# Editing a nanobody against Arabidopsis LPXK

The target is the probable tetraacyldisaccharide 4'-kinase, mitochondrial (LPXK), of Arabidopsis thaliana.

Target sequence: IASSLYGVALQIRRSLYRYSLLQKHRLPVPVISVGNLSWGGNGKTPMVEYISQFLVDSGLTPLILTRGYAGGDEVKMLERHLRGGPVKIGVGANRAATAALFLDKYGCVDSSSLRSFFDLHERAQVWTISEKIGCIILDDGMQHWSLSRDLEIVMLNGLNPWGNGHLMPHGPLREPLLALERADVAVVHHVDLITKQSLRDIENMIQGFKKSIPIFYSKMVPKYLFDVKNARSHVALEALRCASVLCVSAIGSADAFVKSIEMTGAHYVDRLDFSDHHLFEAEDVETMSRRAKGLEHKSNCKPIIVVTEKDYDRDPEILKCLDSYTVLVLCSELQITPILETDVDSFNYTLMKALAAKFYVSS

Starting nanobody, numbered sequentially along its chain: QVQLVESGGGVVQPGRSLRLSCAASGFTFVFAAMAWYRQAPGKQRELVAFISEGGDKTNYADSVKGRFTISRDNSKNTMYLQMNSLKPEDTAVYYCARVKIYETSGKWRVFDYWGQGTQVTVSS

This is the structural model for those sequences.
Amino acid sequence: IASSLYGVALQIRRSLYRYSLLQKHRLPVPVISVGNLSWGGNGKTPMVEYISQFLVDSGLTPLILTRGYAGGDEVKMLERHLRGGPVKIGVGANRAATAALFLDKYGCVDSSSLRSFFDLHERAQVWTISEKIGCIILDDGMQHWSLSRDLEIVMLNGLNPWGNGHLMPHGPLREPLLALERADVAVVHHVDLITKQSLRDIENMIQGFKKSIPIFYSKMVPKYLFDVKNARSHVALEALRCASVLCVSAIGSADAFVKSIEMTGAHYVDRLDFSDHHLFEAEDVETMSRRAKGLEHKSNCKPIIVVTEKDYDRDPEILKCLDSYTVLVLCSELQITPILETDVDSFNYTLMKALAAKFYVSS
Amino acid sequence: QVQLVESGGGVVQPGRSLRLSCAASGFTFVFAAMAWYRQAPGKQRELVAFISEGGDKTNYADSVKGRFTISRDNSKNTMYLQMNSLKPEDTAVYYCARVKIYETSGKWRVFDYWGQGTQVTVSS
């Protein structure tokens, strides 16, 4: 009953916007929305970070807008990763109001400069040294209809793209699958963890709602580690070679995490899997310690405990209680994979094309 | 109705400690970042401490770093300010405030609601 009432509310909202009874705000810079149709594990936050870094590397200063929910391990991870760079991150429930305040404080790159940026040219001096905002990224923006976007990117979890097919609270869907009609680009995440048949089935479903939609693929690739007691540390993956490792995680893709550690060349790999989204408690730390002691006896060497970034960011302090062991956090990056005729350059070209279209089509 | 009610103020000797509390009601506390401000006689309001929605990010004025600790208990809808090693210059009315919009770097914030304040006096 609650899911049916939720579905009716969504349909009313859709109709209000469709018939122009509610208005969308347009912003003076390109707007990219990164969102999803269902909760959980779809790569949204890594994609926001990827796009942010791409824009910075291209000479534009991005502004990320997020609502900032309690227990926001994703916002923590974004801030930790982007600290020290030019990216602005604004937190507020009203994305339009937040955008307006940031644009007032920092200024925005004018449309003639943006047009020159996209057309031909020397991007160098104006773009690389400007603190003015050149692009806005809506984190979790798909359900925020009050802002016009120039590109709607929808992230899908390849392991569970549709959940049980039901809207909240009965299932994990935030909108009916018909909402895919609003997507300009779909990205299937965790493609390294699914079969080719599953991927084809997902593609067919997406194309059933929007036939010509570009579909890209992504996965998480390990890059380095850091010590929980010193988050600024940088430990090469090679440090795990020939080590005994205890993998601890509370994520939906524990097998991928463990496989990543095995590929480092670790001598002995054991695992302790908690349910997805589990918050570690003192009892769990005791369990981790007992498991590590068992591994130590079997391997005759002191194991390294490795956790995921998601588990670390949920509660960084609880993991510091493991005083007897080195605890490292595995840091991964989003990789756009060229499975079909698409690759990283094709995705980046799609981003640039959509940003440029703001200055050709709307005129 | 949004209400922010401060408590725990008083008169203390230099070097002593106080703990301020801010009881929040009328909104979903866990979705709001919060802050403590103070205003000394004849001076402008000064940000003392900021705390994010989850409590994981904090910022402090330089004048109180290392001495004051902001915290929150989202289950009790209450924010706290532990004030240690108090100095006479800490004498002020302390206000609880709700953050409307902020930048994660800590450079600036916009507030929409304020409490009535609680007096802290540090004197020998």

All structures and binding outcomes described here come from computational prediction, and none is measured.

## Step 1

Q: The binder's Lys57, in CDR2, forms a salt bridge with target Glu79. What does K57F do?

A: Predicted affinity is about the same, so the starting design remains the incumbent. Phe57 lies against the target's helical residues Val75, Lys76 and Glu79. Elsewhere, the binder gains hydrogen bonds through Asp56 and Thr104, while its Val30 leaves target Ala70. The new contacts may roughly offset the lost ones.

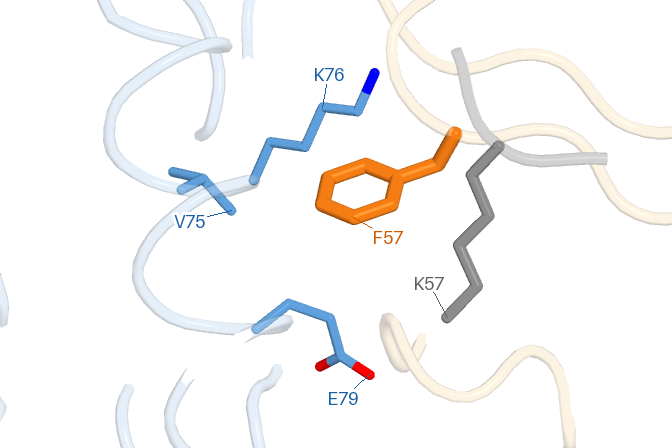
K57F beside target Val75, Lys76 and Glu79, with the old side chain gray, the new one orange and the target's residues blue. Only one of the repeated predictions is pictured each time, with dashes for its possible hydrogen bonds; the text follows the consensus of the predictions, so the two can differ.

## Step 2

Q: Binder Glu53, also in CDR2, rests against Gly68 in a target loop. How does E53S fare?

A: It is predicted to impair binding severely and is dropped. The binder can no longer be placed reliably, so there are no contacts to interpret. Serine may be too short to reach the loop.

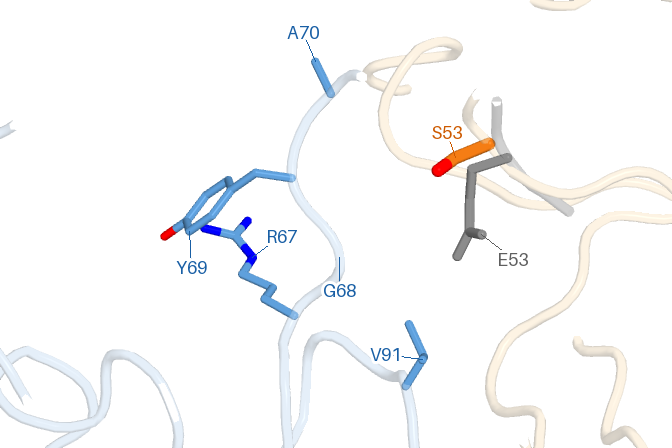
E53S with target Arg67, Gly68, Tyr69, Ala70 and Val91.

## Step 3

Q: What happens when K57M replaces the binder lysine that pairs with target Glu79?

A: The modelled interface improves, and this variant becomes the incumbent. Met57 contacts target Lys76, and the backbone of binder Asp56 gains a hydrogen bond to that lysine. Since this bond also appears with phenylalanine, it is unlikely to be the whole explanation. A flexible, uncharged chain may fit beside Lys76 better than either a positive charge or a rigid ring.

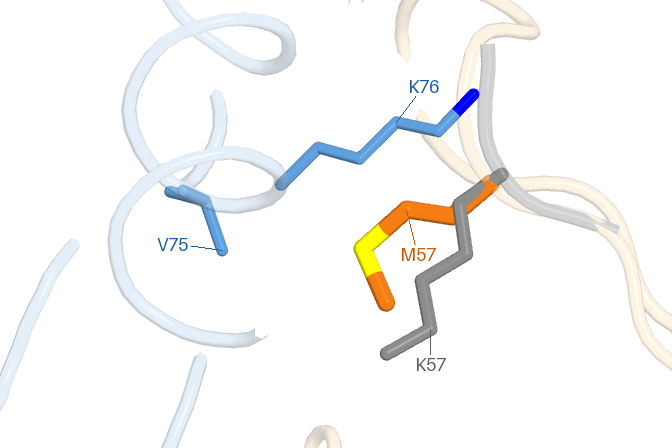
K57M near target Val75 and Lys76, with the old binder laid onto the new pose.

## Step 4

Q: In CDR3, binder Thr104 touches Ile89 on a target strand, and their backbones share a hydrogen bond. What follows from T104N?

A: Predicted affinity is far lower, with no dependable binding position, and the incumbent stays. Asparagine is polar but lacks threonine's branch next to the backbone, which may help hold an extended shape along the strand.

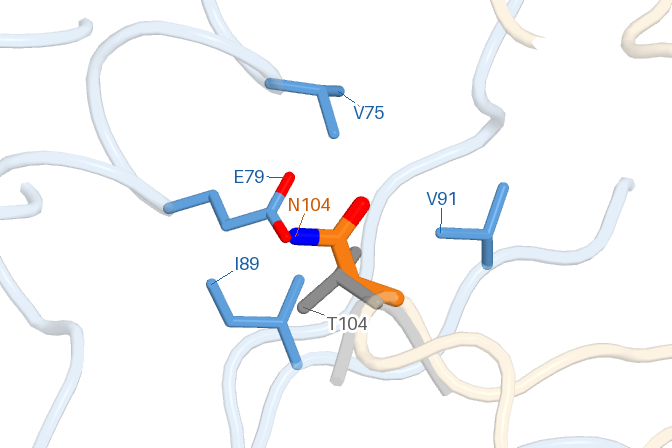
T104N with target Val75, Glu79, Ile89 and Val91.

## Step 5

Q: T104V swaps the hydroxyl of that binder threonine, beside target Ile89, for a methyl group. What is the effect?

A: The edit is predicted to be highly damaging and is discarded. Again the binder's placement is uncertain. Valine preserves the branched shape, so the two substitutions together suggest that this position needs both threonine's shape and its hydroxyl.

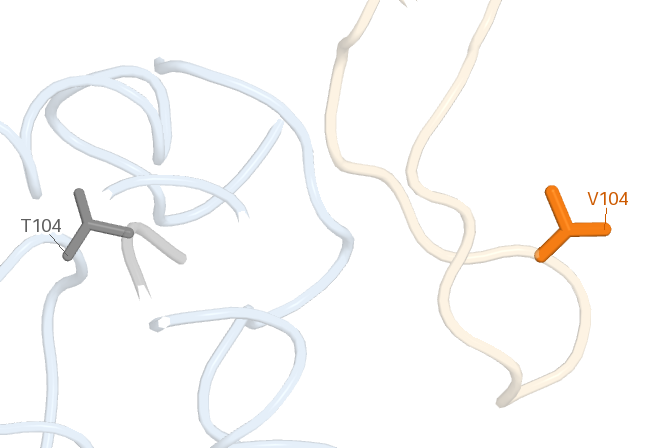
T104V with the old binder laid onto the new pose and no target residue near enough to draw.

## Step 6

Q: Binder Met57 touches target Lys76. In CDR3, Ile101 meets the target helix at Ala97, Thr98 and Leu101, and Lys107 only grazes target Tyr106. How do M57F, I101V and K107I perform together?

A: The modelled interface deteriorates sharply, and none of the edits is kept. Phe57 still touches target Lys76, Val101 trades target Ala97 for Phe102, and Ile107 makes no consistent contact. Binder Asp56 exchanges its backbone hydrogen bond to Lys76 for a salt bridge, and binder Trp108 loses its hydrogen bond to target Tyr106. The lost bonds or the smaller side chain at 101 may matter, but no single edit can be blamed.

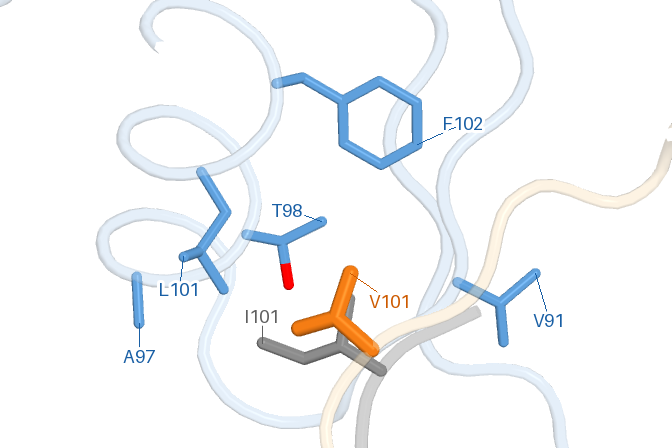
I101V with target Val91, Ala97, Thr98, Leu101 and Phe102.

## Step 7

Q: Binder Glu53 meets target Gly68. In CDR3, Tyr102 lies against target Val91 with a hydrogen bond between their backbones, while binder Phe111 has no lasting target contact. What comes of combining E53M, Y102I and F111K?

A: The combination is predicted to impair binding greatly, so the incumbent stands. No trustworthy arrangement of the complex emerges. Step 2 makes the loss of Glu53 a suspect, though removing either aromatic ring could also unsettle CDR3.

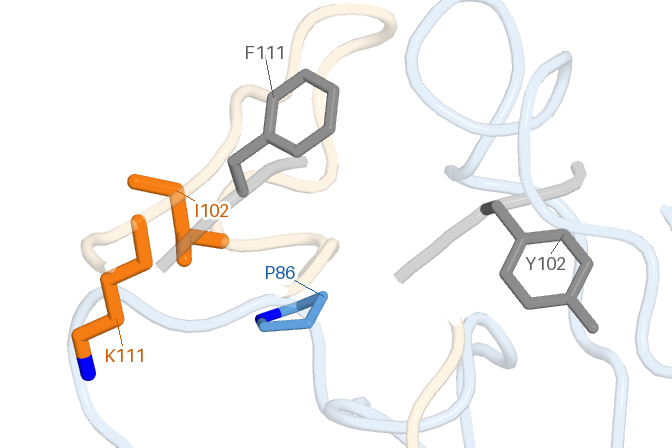
Y102I and F111K with target Pro86, the old binder laid onto the new pose.

## Step 8

Q: In CDR1, binder Phe31 touches target Tyr69, and binder Ala32 has no regular partner. Binder Tyr102 pairs with target Val91. What do F31E, A32Y and Y102W do together?

A: Predicted affinity is higher, and all three edits pass into the incumbent. Glu31 forms a salt bridge with target Arg67, Tyr32 reaches target Ala93, and Trp102 retains both the packing and the backbone bond with Val91. Charge pairing and larger aromatic surfaces could each help, but their contributions cannot be separated here.

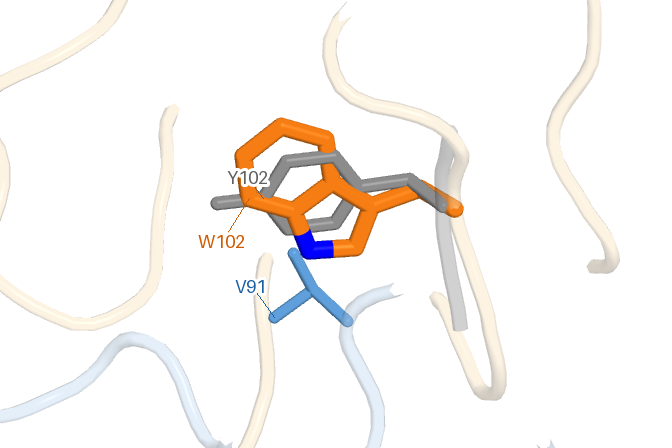
Y102W beside target Val91.

## Step 9

Q: Binder Trp108, in CDR3, covers the target's helical Leu101, Phe102, Lys105 and Tyr106, and hydrogen-bonds to that tyrosine. How does W108I compare?

A: It is predicted to be tolerated, without a clear gain, so the incumbent keeps tryptophan. Ile108 touches only target Phe102 and Lys105, and binder Tyr32 loses touch with target Ala93. A smaller hydrophobic group apparently suffices on this part of the helix.

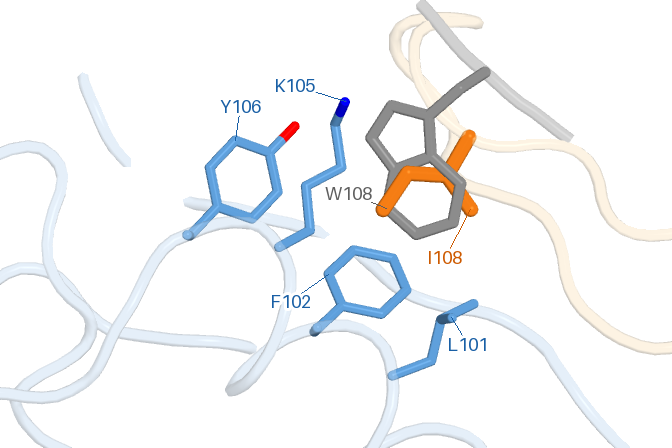
W108I with target Leu101, Phe102, Lys105 and Tyr106.

## Step 10

Q: What if W108F replaces that tryptophan on the target helix, removing the nitrogen that can bond to target Tyr106?

A: The modelled interface is about as good as before, and the incumbent is unchanged. Phe108 sits against target Phe102, Lys105 and Tyr106 with no hydrogen bond. Like isoleucine, it suggests that tryptophan's bond is dispensable.

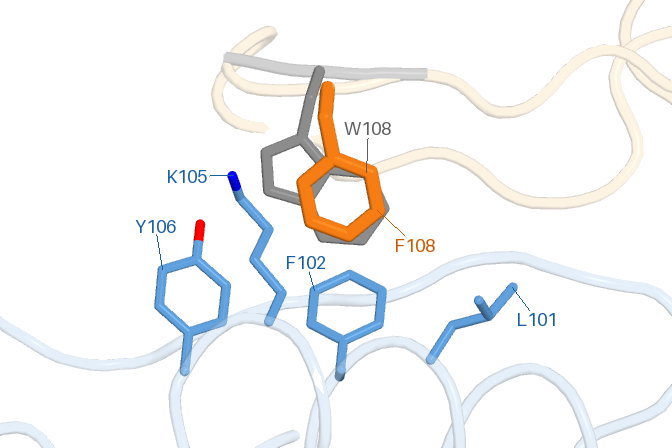
W108F with target Leu101, Phe102, Lys105 and Tyr106.

## Step 11

Q: Binder Asp56, in CDR2, contacts target Gly72 and Lys76, bonds to the latter through its backbone, and lies near the like charge of target Asp73. What does D56N change?

A: Predicted affinity hardly moves, and the edit is not carried forward. Asn56 keeps the existing contacts and adds hydrogen bonds to target Asp73 and the backbone of Gly72. Meanwhile, CDR1 loses its salt bridge to target Arg67 and its contact with Ala93, which may cancel the benefit of relieving the repulsion.

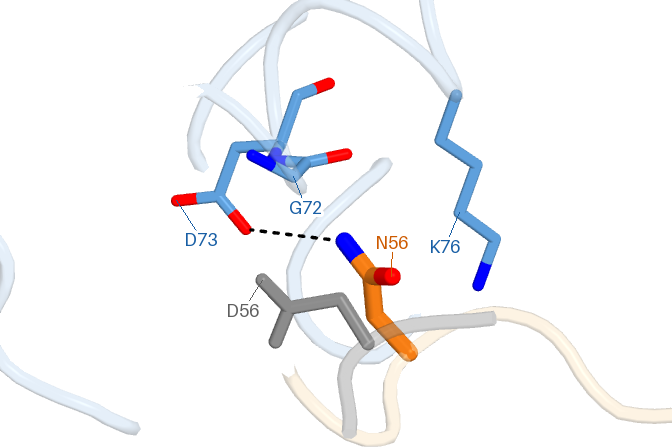
D56N with target Gly72, Asp73 and Lys76.

## Step 12

Q: Binder Trp108 spans target Leu101, Phe102, Lys105 and Tyr106. How does W108Y fare?

A: The edit is predicted to be advantageous and joins the incumbent. Tyr108 lies against target Phe102 and Lys105, and a hydrogen bond to the backbone of target Leu101 replaces the one to Tyr106. Because phenylalanine brings no gain here, tyrosine's hydroxyl is the likely source of the improvement.

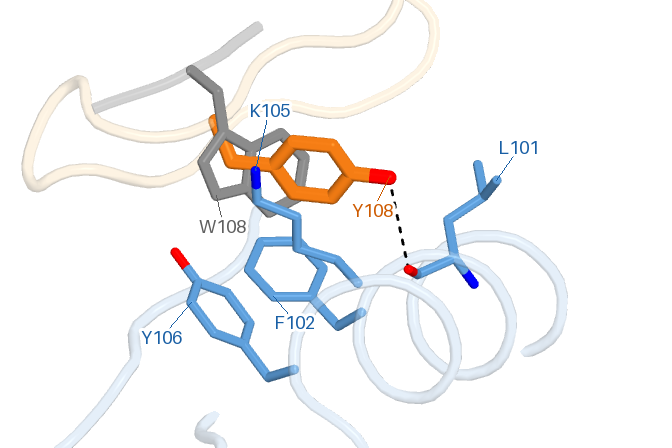
W108Y with target Leu101, Phe102, Lys105 and Tyr106.

## Step 13

Q: Binder Trp102 holds target Val91 through packing and a bond between their backbones. What is the result of W102M?

A: Predicted affinity is much lower, so tryptophan stays. Met102 preserves the backbone bond but loses the packing. CDR2 also changes partners: its Phe50, Ser52 and Glu53 gain contacts with target Tyr69, while its Asp56 no longer rests against target Gly72 and Lys76. A broad ring on Val91 may be needed to seat the binder.

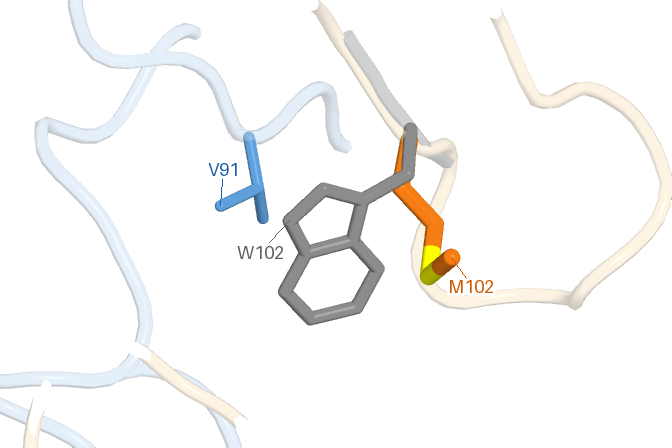
W102M beside target Val91.

## Step 14

Q: Binder Asp56 touches target Gly72 and Lys76, and binder Trp102 pairs with target Val91. What happens with D56H and W102F together?

A: The modelled interface deteriorates, and both edits are set aside. His56 keeps the backbone bond to target Lys76, but now lies against target Gly71 and Arg314 and hydrogen-bonds to their backbones. Phe102 retains both interactions with Val91. The binder gains contacts from Glu31 to target Tyr69 and from Glu103 to target Lys88, but its Met57 leaves Lys76. Either the altered CDR2 contacts or the smaller ring could be responsible.

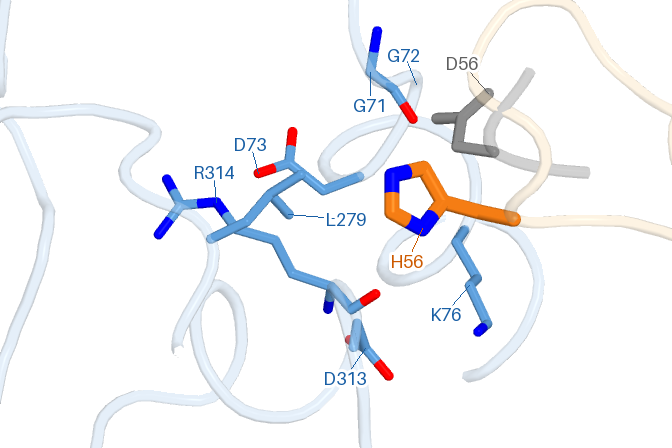
D56H with target residues including Gly71, Gly72, Asp73, Lys76 and Arg314.

## The best design and what the target wants

The best design is the incumbent from step 12, carrying F31E, A32Y, K57M, Y102W and W108Y. Its predicted affinity is far higher than that of the start, and its interface is modelled with confidence.

Final sequence: QVQLVESGGGVVQPGRSLRLSCAASGFTFVEYAMAWYRQAPGKQRELVAFISEGGDMTNYADSVKGRFTISRDNSKNTMYLQMNSLKPEDTAVYYCARVKIWETSGKYRVFDYWGQGTQVTVSS

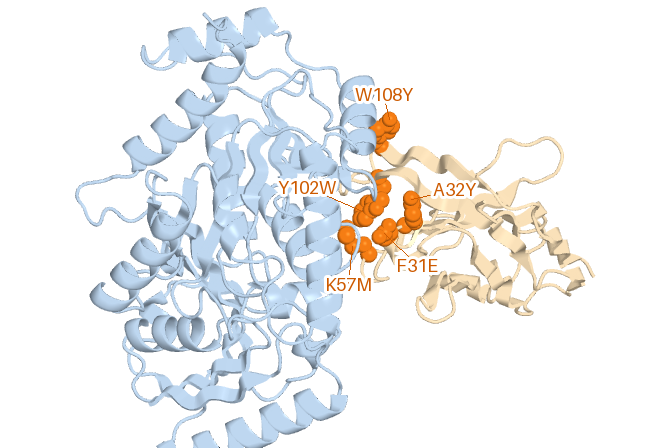
The whole final complex, with the target pale blue, the binder pale orange and the side chains that differ from the start as orange spheres.

The predictions favor a CDR3 that pairs its backbone with the target strand at Ile89 and Val91. This works best with threonine at binder position 104, which in the final design also hydrogen-bonds to target Glu79, and an aromatic residue at 102, here tryptophan. The binder's Ile101, Glu103 and Tyr108 cover the neighbouring target helix from Thr98 to Tyr106. Position 108 accepts several hydrophobic side chains, but tyrosine, with its bond to the helix backbone, is preferred.

In CDR2, the predictions favor Glu53 against the target's Gly68 and Tyr69, aspartate or asparagine at 56, and methionine at 57 beside target Lys76. In CDR1, Glu31 and Tyr32 are supported only in combination with Trp102, and the Glu31 salt bridge does not persist in the final interface.

The single edits to avoid are E53S, T104N, T104V and W102M, each predicted to be severely damaging. The combinations in steps 6, 7 and 14 are also disfavored, though the responsible edits remain uncertain.